Mutating an antibody Fv against a PTS EIIB type-3 domain

The Fv covers a polar surface formed by two helices and the loops that follow them, on a PTS EIIB type-3 domain-containing protein from Erysipelotrichales. The patch presents acidic side chains, lysines, glutamine and stretches of accessible backbone. All structures and binding effects here are computed predictions, and none is an experimental result.

Target sequence: MKILLVCAGGLSSSIVMKKVRKYGEEIGEDIVIEAVGVADCEEEAQKGYDCVLTAPQVRNRFKELQKMVSIPIEAMAPQDYAIGNAKNIVALAKKISAGKA

Starting Fv: VH: QVHLVQSGSELKKPGASVKVSCKASGYLSTIYHIKWVRQAPGQGLEWMGWINVRNDNTAYAQGFTGRFVFSLDTSVDTAFLEISSLKTEDTGIYYCATRAPISASGRGGDGDVPAVWGRGTLVTVSS VL: QSVLTQPPSASGTPGQSVNISCSGSSSNIGKYVVYWYQQLPGTAPKLLIYRDNKRPSGVPDRFSGSKSDTSASLAISGLRSEDEADYYCATFGGKAGALLFGGGTKLTVL

Backbone model:
């Protein structure tokens, strides 16, 4: 599972990514997560990711981001991002990536 | 299915311009980027860049940031590659390509890489 | 020359197996997934393998891909005369997000 996180940057995205990677280890799954800003999203999303998840700070640009990426994209719930709820974040990634054929 | 139909061969002199077309048909709702790839005679594949049919954004690989222009006419589902000030080294086959279509329930899969290709347009530049 | 290195040619007889190598670096194959394309004479490239080792619908299972560290390999088992083509590996890691293609391998089936 390879997740692209679109965010405004800063320490909160680093914490979320750490928790997601640790959760992957705990459940015995290879979970890769990388973060980019809006400006780099279109190019990076073409590089073999399974899905895109957007942080709450970029929610006002979600429709713009939807036009940029041809892989599944969804906004994270603000509470899941805020606490770094890795179980819910990974479940969302799996849900929107389901049916990749 | 998605199909890409490219315009026919072109024979040009140095200094002229050419405009290659790439008409998309079929299930287009999952198509975002039309990618362009060059193949010089007897050579391998070379990435040129892409245009996004949803927002008109473009990206050009190094070496293609000058005389090469991607454009769209969305009224006829057609992407274009225009090459100005043609040189003999521009001779080659120019392909357009896009990702494989996905069902409405499955948007993942192969990702956004060339999977559906046009047949290519041969551009010959000769004095 | 290409950043991704492939042998310029390979050969085999019908029924045999062949491997086509693709050598890169930690900045490309070591970081990104690998794709393989088949180009039959006079035709456009066809996606043969994606995400290192997966086959699109319609690609026979005698085509398989693998990756180890900074190298990738395409294996073709049960060679047939219709497999005579050029084969390209591809991955990301180029400047400005360009998709890197290998130099190609011409496969001859004798």
């Amino acid at each position: 599972m390879k997740i692209l996180l679109v965010c405004a940057g800063g320490l909160s995205s680093s914490i979320v990514m750490k928790k997601v990677r640790k959760y992957g280890e705990e459940i015995g799954e290879d979970i890769v997560i990388e973060a980019v800003g809006v400006a780099d999203c279109e190019e990076e999303a073409q590089k073999g990711y399974d899905c895109v998840l957007t942080a709450p700070q970029v929610r006002n640009r979600f429709k713009e981001l939807q036009k940029m990426v041809s892989i599944p994209i969804e906004a994270m719930a603000p509470q899941d991002y805020a606490i770094g709820n890795a179980k819910n974040i990974v479940a969302l990634a799996k849900k929107i990536s389901a049916g990749k054929a | 299915q998605v199909h890409l139909v490219q315009s026919g061969s072109e024979l040009k002199k140095p200094g002229a311009s050419v405009k290659v077309s790439c008409k998309a048909s079929g299930y287009l709702s999952t198509i975002y980027h039309i990618k362009w790839v060059r193949q010089a005679p007897g050579q391998g594949l070379e990435w040129m860049g892409w245009i996004n049919v949803r927002n008109d954004n473009t990206a050009y690989a190094q070496g293609f940031t000058g005389r090469f222009v991607f454009s769209l006419d969305t009224s006829v589902d057609t992407a274009f590659l225009e090459i100005s000030s043609l040189k003999t080294e521009d001779t080659g086959i120019y392909y357009c390509a896009t990702r494989a279509p996905i069902s409405a329930s499955g948007r993942g899969g192969d990702g956004d890489v060339p999977a559906v290709w046009g047949r290519g347009t041969l551009v010959t530049v000769s004095s | 020359q290409s950043v991704l290195t492939q042998p310029p040619s390979a050969s085999g007889t019908p029924g045999q197996s062949v491997n086509i190598s693709c050598s890169g670096s930690s900045s490309n194959i070591g970081k990104y997934v690998v794709y393989w394309y088949q180009q039959l004479p006079g035709t456009a490239p066809k996606l043969l393998i994606y995400r290192d080792n997966k086959r699109p619908s319609g690609v026979p299972d005698r085509f398989s891909g693998s990756k180890s560290d900074t190298s990738a390999s395409l294996a073709i088992s049960g060679l047939r005369s219709e497999d005579e083509a050029d084969y390209y590996c591809a991955t990301f890691g180029g400047k400005a997000g360009a998709l890197l293609f290998g130099g190609g391998t011409k496969l001859t089936v004798l």

Antibody residues are marked HC (heavy chain) or LC (light chain), and unmarked residues belong to the target. Numbering is sequential along each chain and follows no antibody scheme. At the outset, the HC loops sit over E42, Q46 and the stretch from K67 to P72, while the LC meets E43 and Q46 through D50. Each trial is compared with the parent, the best design up to that point.

1. HC D112N ranks far worse than the starting design. The aspartate, in CDR-H3, lies against Q46 and hydrogen-bonds to S70, whereas the asparagine variant cannot be placed reliably on the target. The two side chains are nearly the same size, which suggests that the site depends on the charge or on acceptor oxygens.

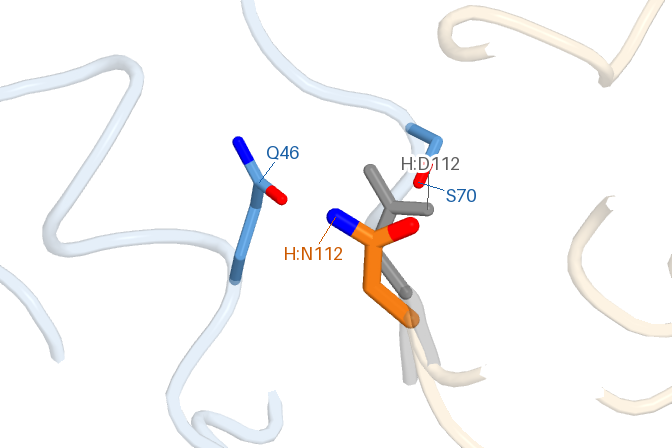
HC D112N is overlaid on the parent's pose, with the old side chain gray, the new one orange, and target Q46 and S70 blue. Dashes in these pictures mark polar contacts in a single prediction; a bond that most other predictions lack is treated as absent in the text.

2. For HC Y32R + LC A96S the predicted effect is positive, and both mutations enter the parent. In CDR-H1, the tyrosine rests on K67, V69 and S70. Arginine keeps that packing and adds hydrogen bonds to the backbone of Q66, K67 and V69, plausibly because its guanidinium suits the free carbonyls at a helix end. HC R99 loses its bond to the S70 side chain. LC position 96, in CDR-L3, only grazes E43 either way, but this trial cannot apportion the gain.

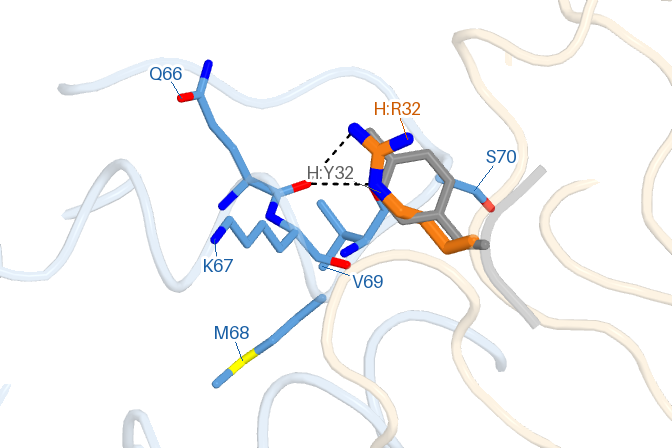
HC Y32R is shown beside target Q66 through S70.

3. HC N57V + LC S96Y is predicted to be very harmful, and no dependable pose emerges. Valine cannot make the hydrogen bond that the CDR-H2 asparagine gives to E42, and tyrosine adds a large ring where serine just brushes E43. Either lost polarity or crowding could be responsible.

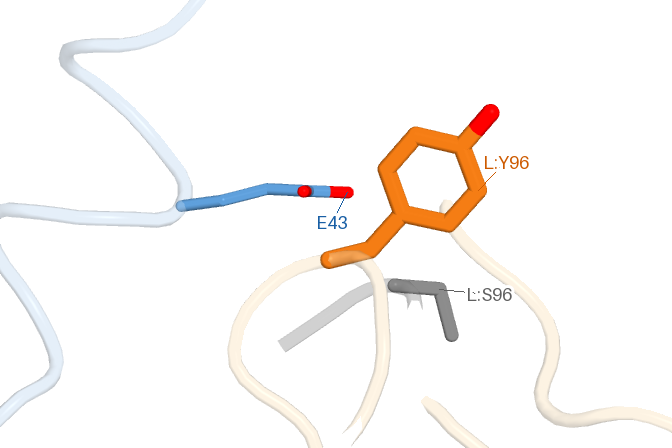
LC S96Y is laid onto the parent's pose near target E43.

4. LC R51K + LC G97D is predicted to be harmless but no help, so the parent stays. In CDR-L2, lysine preserves the salt bridge to D50 but drops arginine's bond to the G48 backbone. In CDR-L3, where glycine makes little contact, aspartate forms a salt bridge with K47 while approaching the like-charged E43. HC R99 regains its bond to S70, and HC S105 pairs backbone to backbone with K100. Gains and costs may simply cancel.

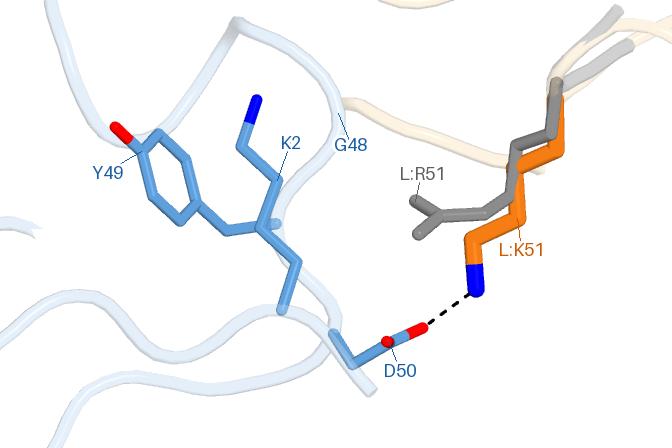
LC R51K appears with target K2, G48, Y49 and D50.

5. LC G97S ranks better and is carried forward. Glycine merely skims E43 and K47, but serine settles against E43 and Q46 and hydrogen-bonds to E43 through both backbone and hydroxyl. The backbones of LC G94, LC K95 and LC S96 also gain bonds to K47. A small, neutral donor appears to suit the glutamate and help seat the whole CDR-L3 turn.

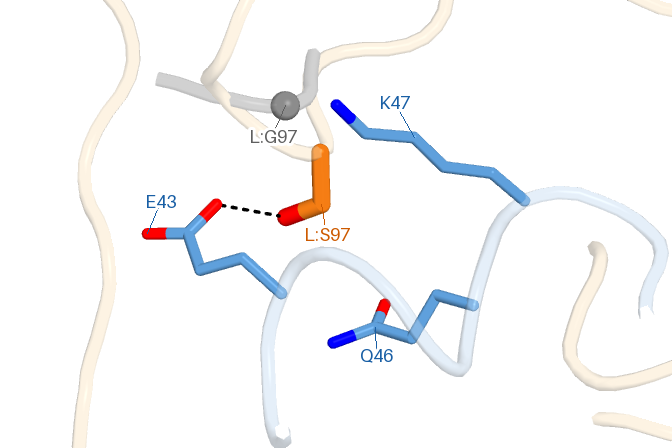
LC G97S is drawn with target E43, Q46 and K47.

6. The predicted effect of HC D112Y is strongly negative. The ring lies on I71, and the aspartate's contacts with Q46 and S70 disappear. So do the bonds from HC R32 to the K67 backbone and from HC R99 to the S70 backbone. Since the similarly sized asparagine also fares badly, the missing carboxylate is a likelier common cause than bulk.

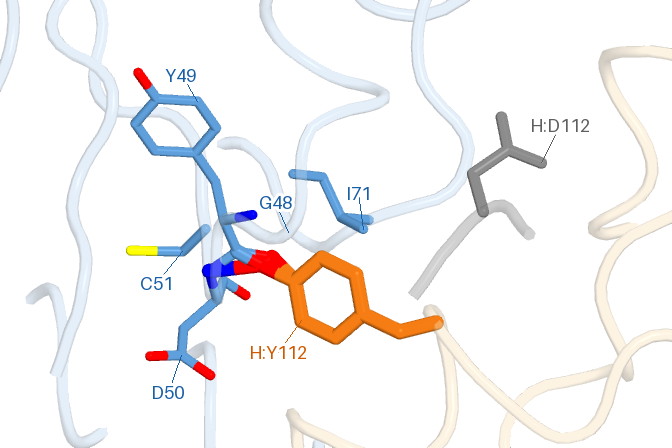
HC D112Y is shown near target G48, D50 and I71, with the parent laid onto the new pose.

7. HC R107F + LC F92Y ranks worse. The CDR-H3 arginine bonds to the backbone of target S97 and leans on A98, while phenylalanine finds no lasting contact. In CDR-L3, tyrosine retains the packing on K47 and adds a bond to the Q46 backbone. However, HC K35 loses its bond to Q46 and LC K95 its bond to K47, so the new contact may not repay the losses.

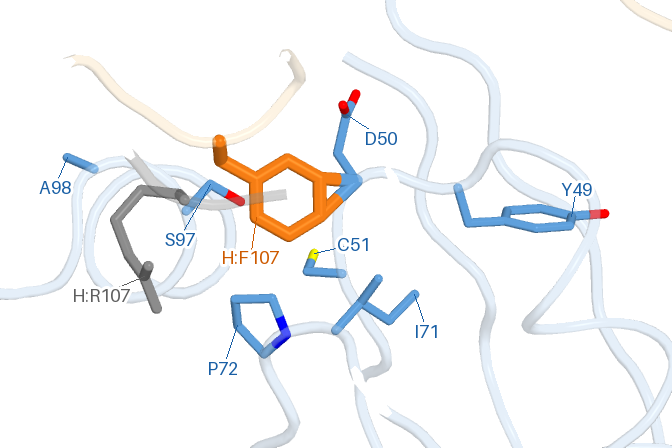
HC R107F is shown with target residues including P72, S97 and A98.

8. LC R51N + LC S97V is predicted to be harmful. The short, neutral asparagine hardly reaches D50, giving up the salt bridge and a bond to the Y49 backbone. Valine keeps the backbone bond to E43 but has no hydroxyl to offer it, and LC K95 and LC S96 lose their bonds to K47. Both mutations remove polar contacts, so both may contribute.

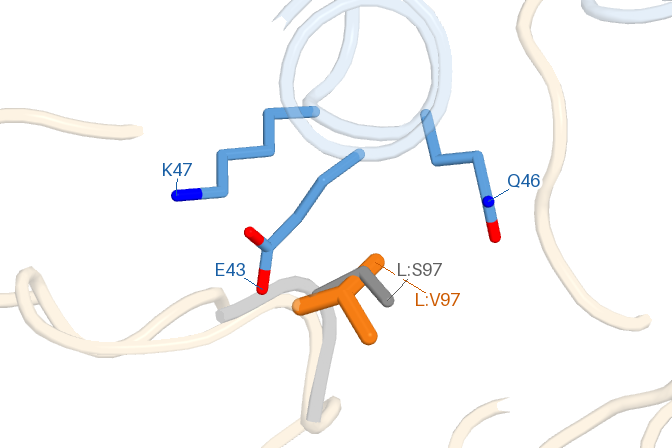
LC S97V appears beside target E43, Q46 and K47.

9. With HC H33K + HC A104V, the design ranks far worse and has no trustworthy pose. The CDR-H1 histidine packs against and hydrogen-bonds to both E42 and Q46, an arrangement that a flexible lysine may not reproduce despite its complementary charge. HC A104 has no stable target contact, though valine there could alter the shape of CDR-H3.

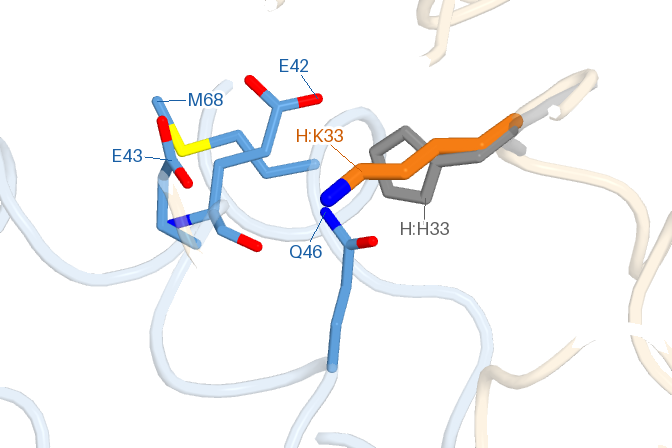
HC H33K is overlaid on the parent's pose among target E42, E43, Q46 and M68.

10. HC R107D + HC V113L has a strongly negative predicted effect, leaving the binding mode uncertain. Aspartate cannot donate the arginine's hydrogen bond to the backbone of target S97, and it brings negative charge toward the region around D50. HC V113 is only marginally in touch with Q46, but leucine might disturb the adjacent HC D112.

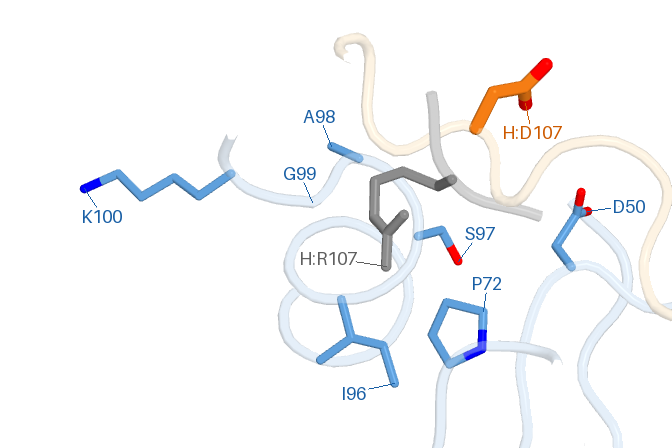
HC R107D is laid onto the parent's pose with target residues including D50, P72, S97 and A98.

11. HC G111A + LC F92A is predicted to be very harmful, and the Fv is no longer placed with confidence. Alanine at LC position 92 removes the ring that lies against K47. HC G111 only brushes I71, so any cost there may come from restricting the CDR-H3 backbone. The two effects cannot be separated.

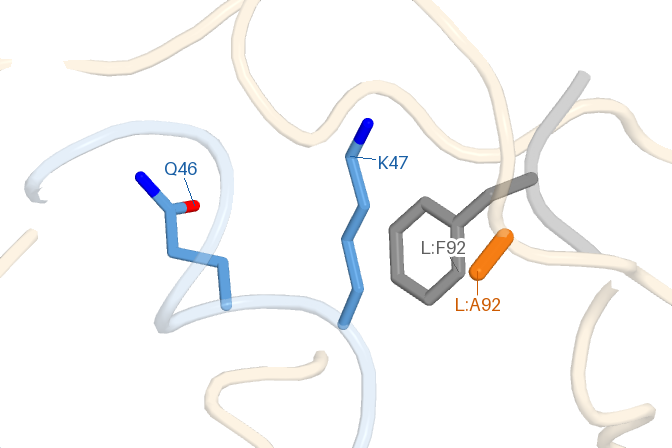
LC F92A is overlaid on the parent's pose next to target Q46 and K47.

12. LC S96A, a return to the starting residue, ranks worse. Its backbone bond switches from K47 to E43, LC G94 and LC K95 lose their bonds to K47, and LC S97 loses its side-chain bond to E43. This isolates a predicted benefit of LC S96 in the present parent. Because the serine meets the target through its backbone, the hydroxyl probably acts by shaping the turn.

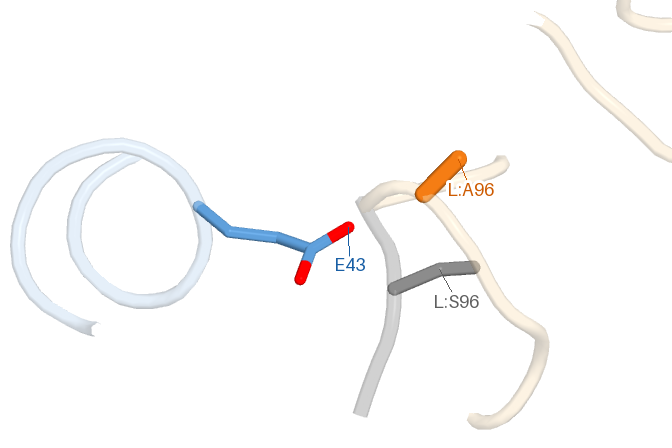
LC S96A is drawn with target E43.

13. HC R54K + LC Y32F is predicted to be helpful, and this design becomes the parent. Lysine in CDR-H2 rests on K67 as arginine does, and phenylalanine in CDR-L1 keeps tyrosine's packing on K47. The new interaction lies elsewhere, in a salt bridge from LC K95 to D40. The contacts at the mutated sites do not explain the gain, and neither mutation can be credited alone.

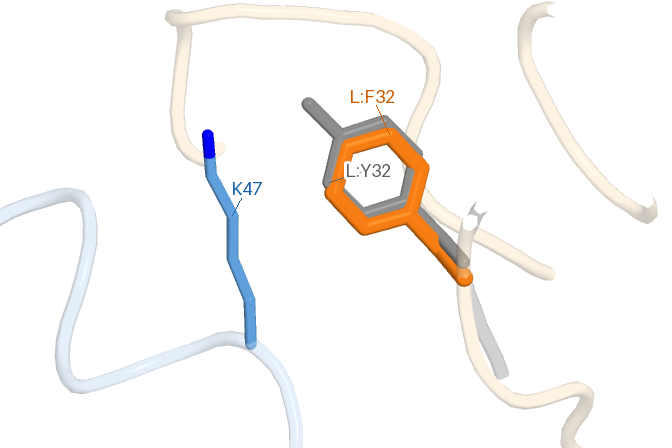
LC Y32F is shown against target K47.

14. LC Y35G ranks far worse. This CDR-L1 tyrosine scarcely contacts G48, and glycine has no steady contact at all. Yet HC D112 leaves Q46 and S70 for G48, and the bridge from LC K95 to D40 breaks. The ring probably acts as a buttress that holds neighbouring loops in place.

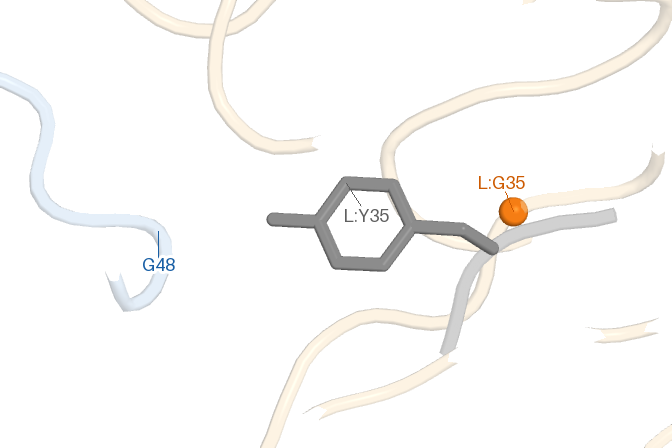
LC Y35G appears with target G48.

15. For HC R32Y + LC S96G, the predicted effect is strongly negative. The Fv shifts, and tyrosine lies on P72 without arginine's bonds to the backbone of Q66, K67 and V69. The glycine backbone bonds to E42, while CDR-L3 loses its hydrogen bonds to K47 and its bridge to D40. Loosening separate parts of the interface together may be what lets the pose slip.

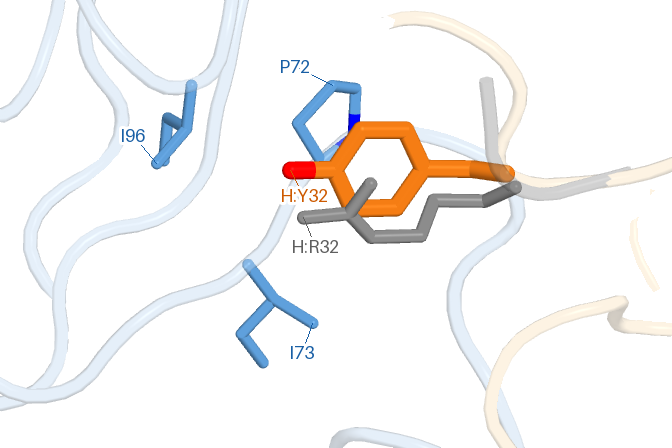
HC R32Y is shown with target P72, I73 and I96, with the parent laid onto the new pose.

16. HC W50K + LC G94E is predicted to be very harmful and yields no reliable complex. The CDR-H2 tryptophan spreads across E42, E43 and Q46, offering a flat face that lysine cannot supply. LC G94 bonds to K47 through its backbone, and glutamate there could strain the turn or be repelled by the acidic helix.

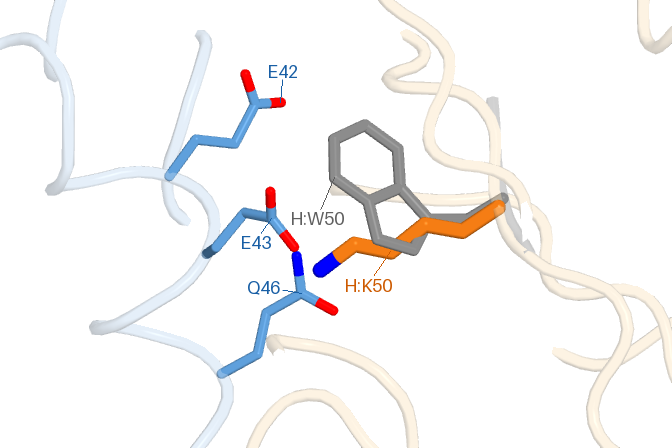
HC W50K is overlaid on the parent's pose beside target E42, E43 and Q46.

17. HC G111R + LC Y35R ranks far worse. The HC arginine presses on I71, which glycine only grazes, and the LC arginine makes glancing contact with Q46 and G48. The pose moves, HC D112 loses its bond to S70, and LC K95 loses its bridge to D40. LC Y35G causes those losses too, hinting at the missing ring, although added bulk in CDR-H3 may also matter.

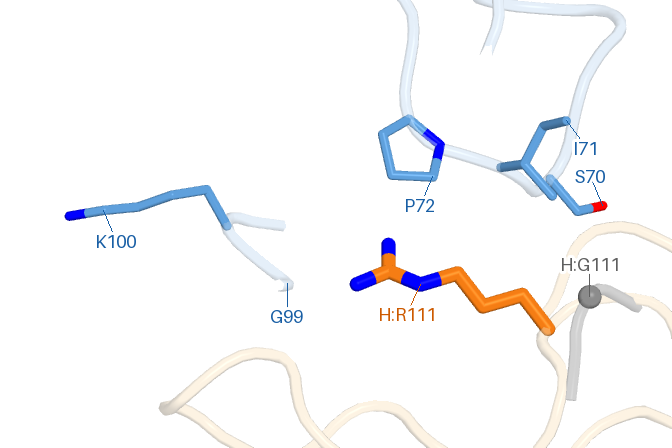
HC G111R is shown near target S70, I71 and P72, with the parent laid onto the new pose.

The best design is the one from trial 13. It carries HC Y32R + HC R54K + LC Y32F + LC A96S + LC G97S, ranks far better than the start, and has a confidently predicted interface.

Final Fv: VH: QVHLVQSGSELKKPGASVKVSCKASGYLSTIRHIKWVRQAPGQGLEWMGWINVKNDNTAYAQGFTGRFVFSLDTSVDTAFLEISSLKTEDTGIYYCATRAPISASGRGGDGDVPAVWGRGTLVTVSS VL: QSVLTQPPSASGTPGQSVNISCSGSSSNIGKFVVYWYQQLPGTAPKLLIYRDNKRPSGVPDRFSGSKSDTSASLAISGLRSEDEADYYCATFGGKSSALLFGGGTKLTVL

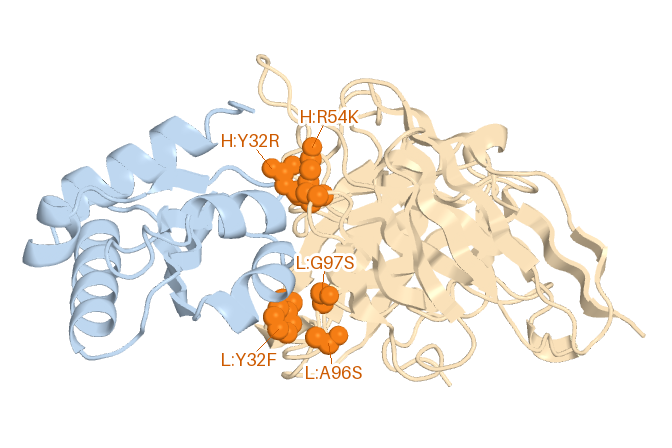
The final complex shows the target in pale blue and the Fv in pale orange, with side chains that differ from the start as orange spheres.

The predictions favor a binder that meets this surface with well-placed hydrogen bonds backed by aromatic packing. At the centre, HC H33, HC N52 and HC N57 bond to E42, HC K35 bonds to Q46, and the broad ring of HC W50 covers that helix. HC position 112 prefers aspartate, spanning Q46 and S70, over either replacement tried. Nearby, the favored design uses arginines, HC R32 and HC R99, to reach the target backbone between Q66 and S70.

On the LC side, the models favor serines at LC positions 96 and 97, in a turn that bonds to E43 and K47. The best design also sets the rings of LC F32 and LC F92 against K47, and the positive charges of LC R51 and LC K95 opposite D50 and D40, respectively. LC Y35 is worth keeping despite its slight target contact.

The clearest predicted liabilities are replacing the HC D112 carboxylate, removing the LC Y35 ring and dropping the LC S96 hydroxyl. Paired mutations argue, less directly, against exchanging central rings for lysine, replacing HC R107 or other hydrogen-bond donors with nonpolar groups, and enlarging HC G111 or LC G94.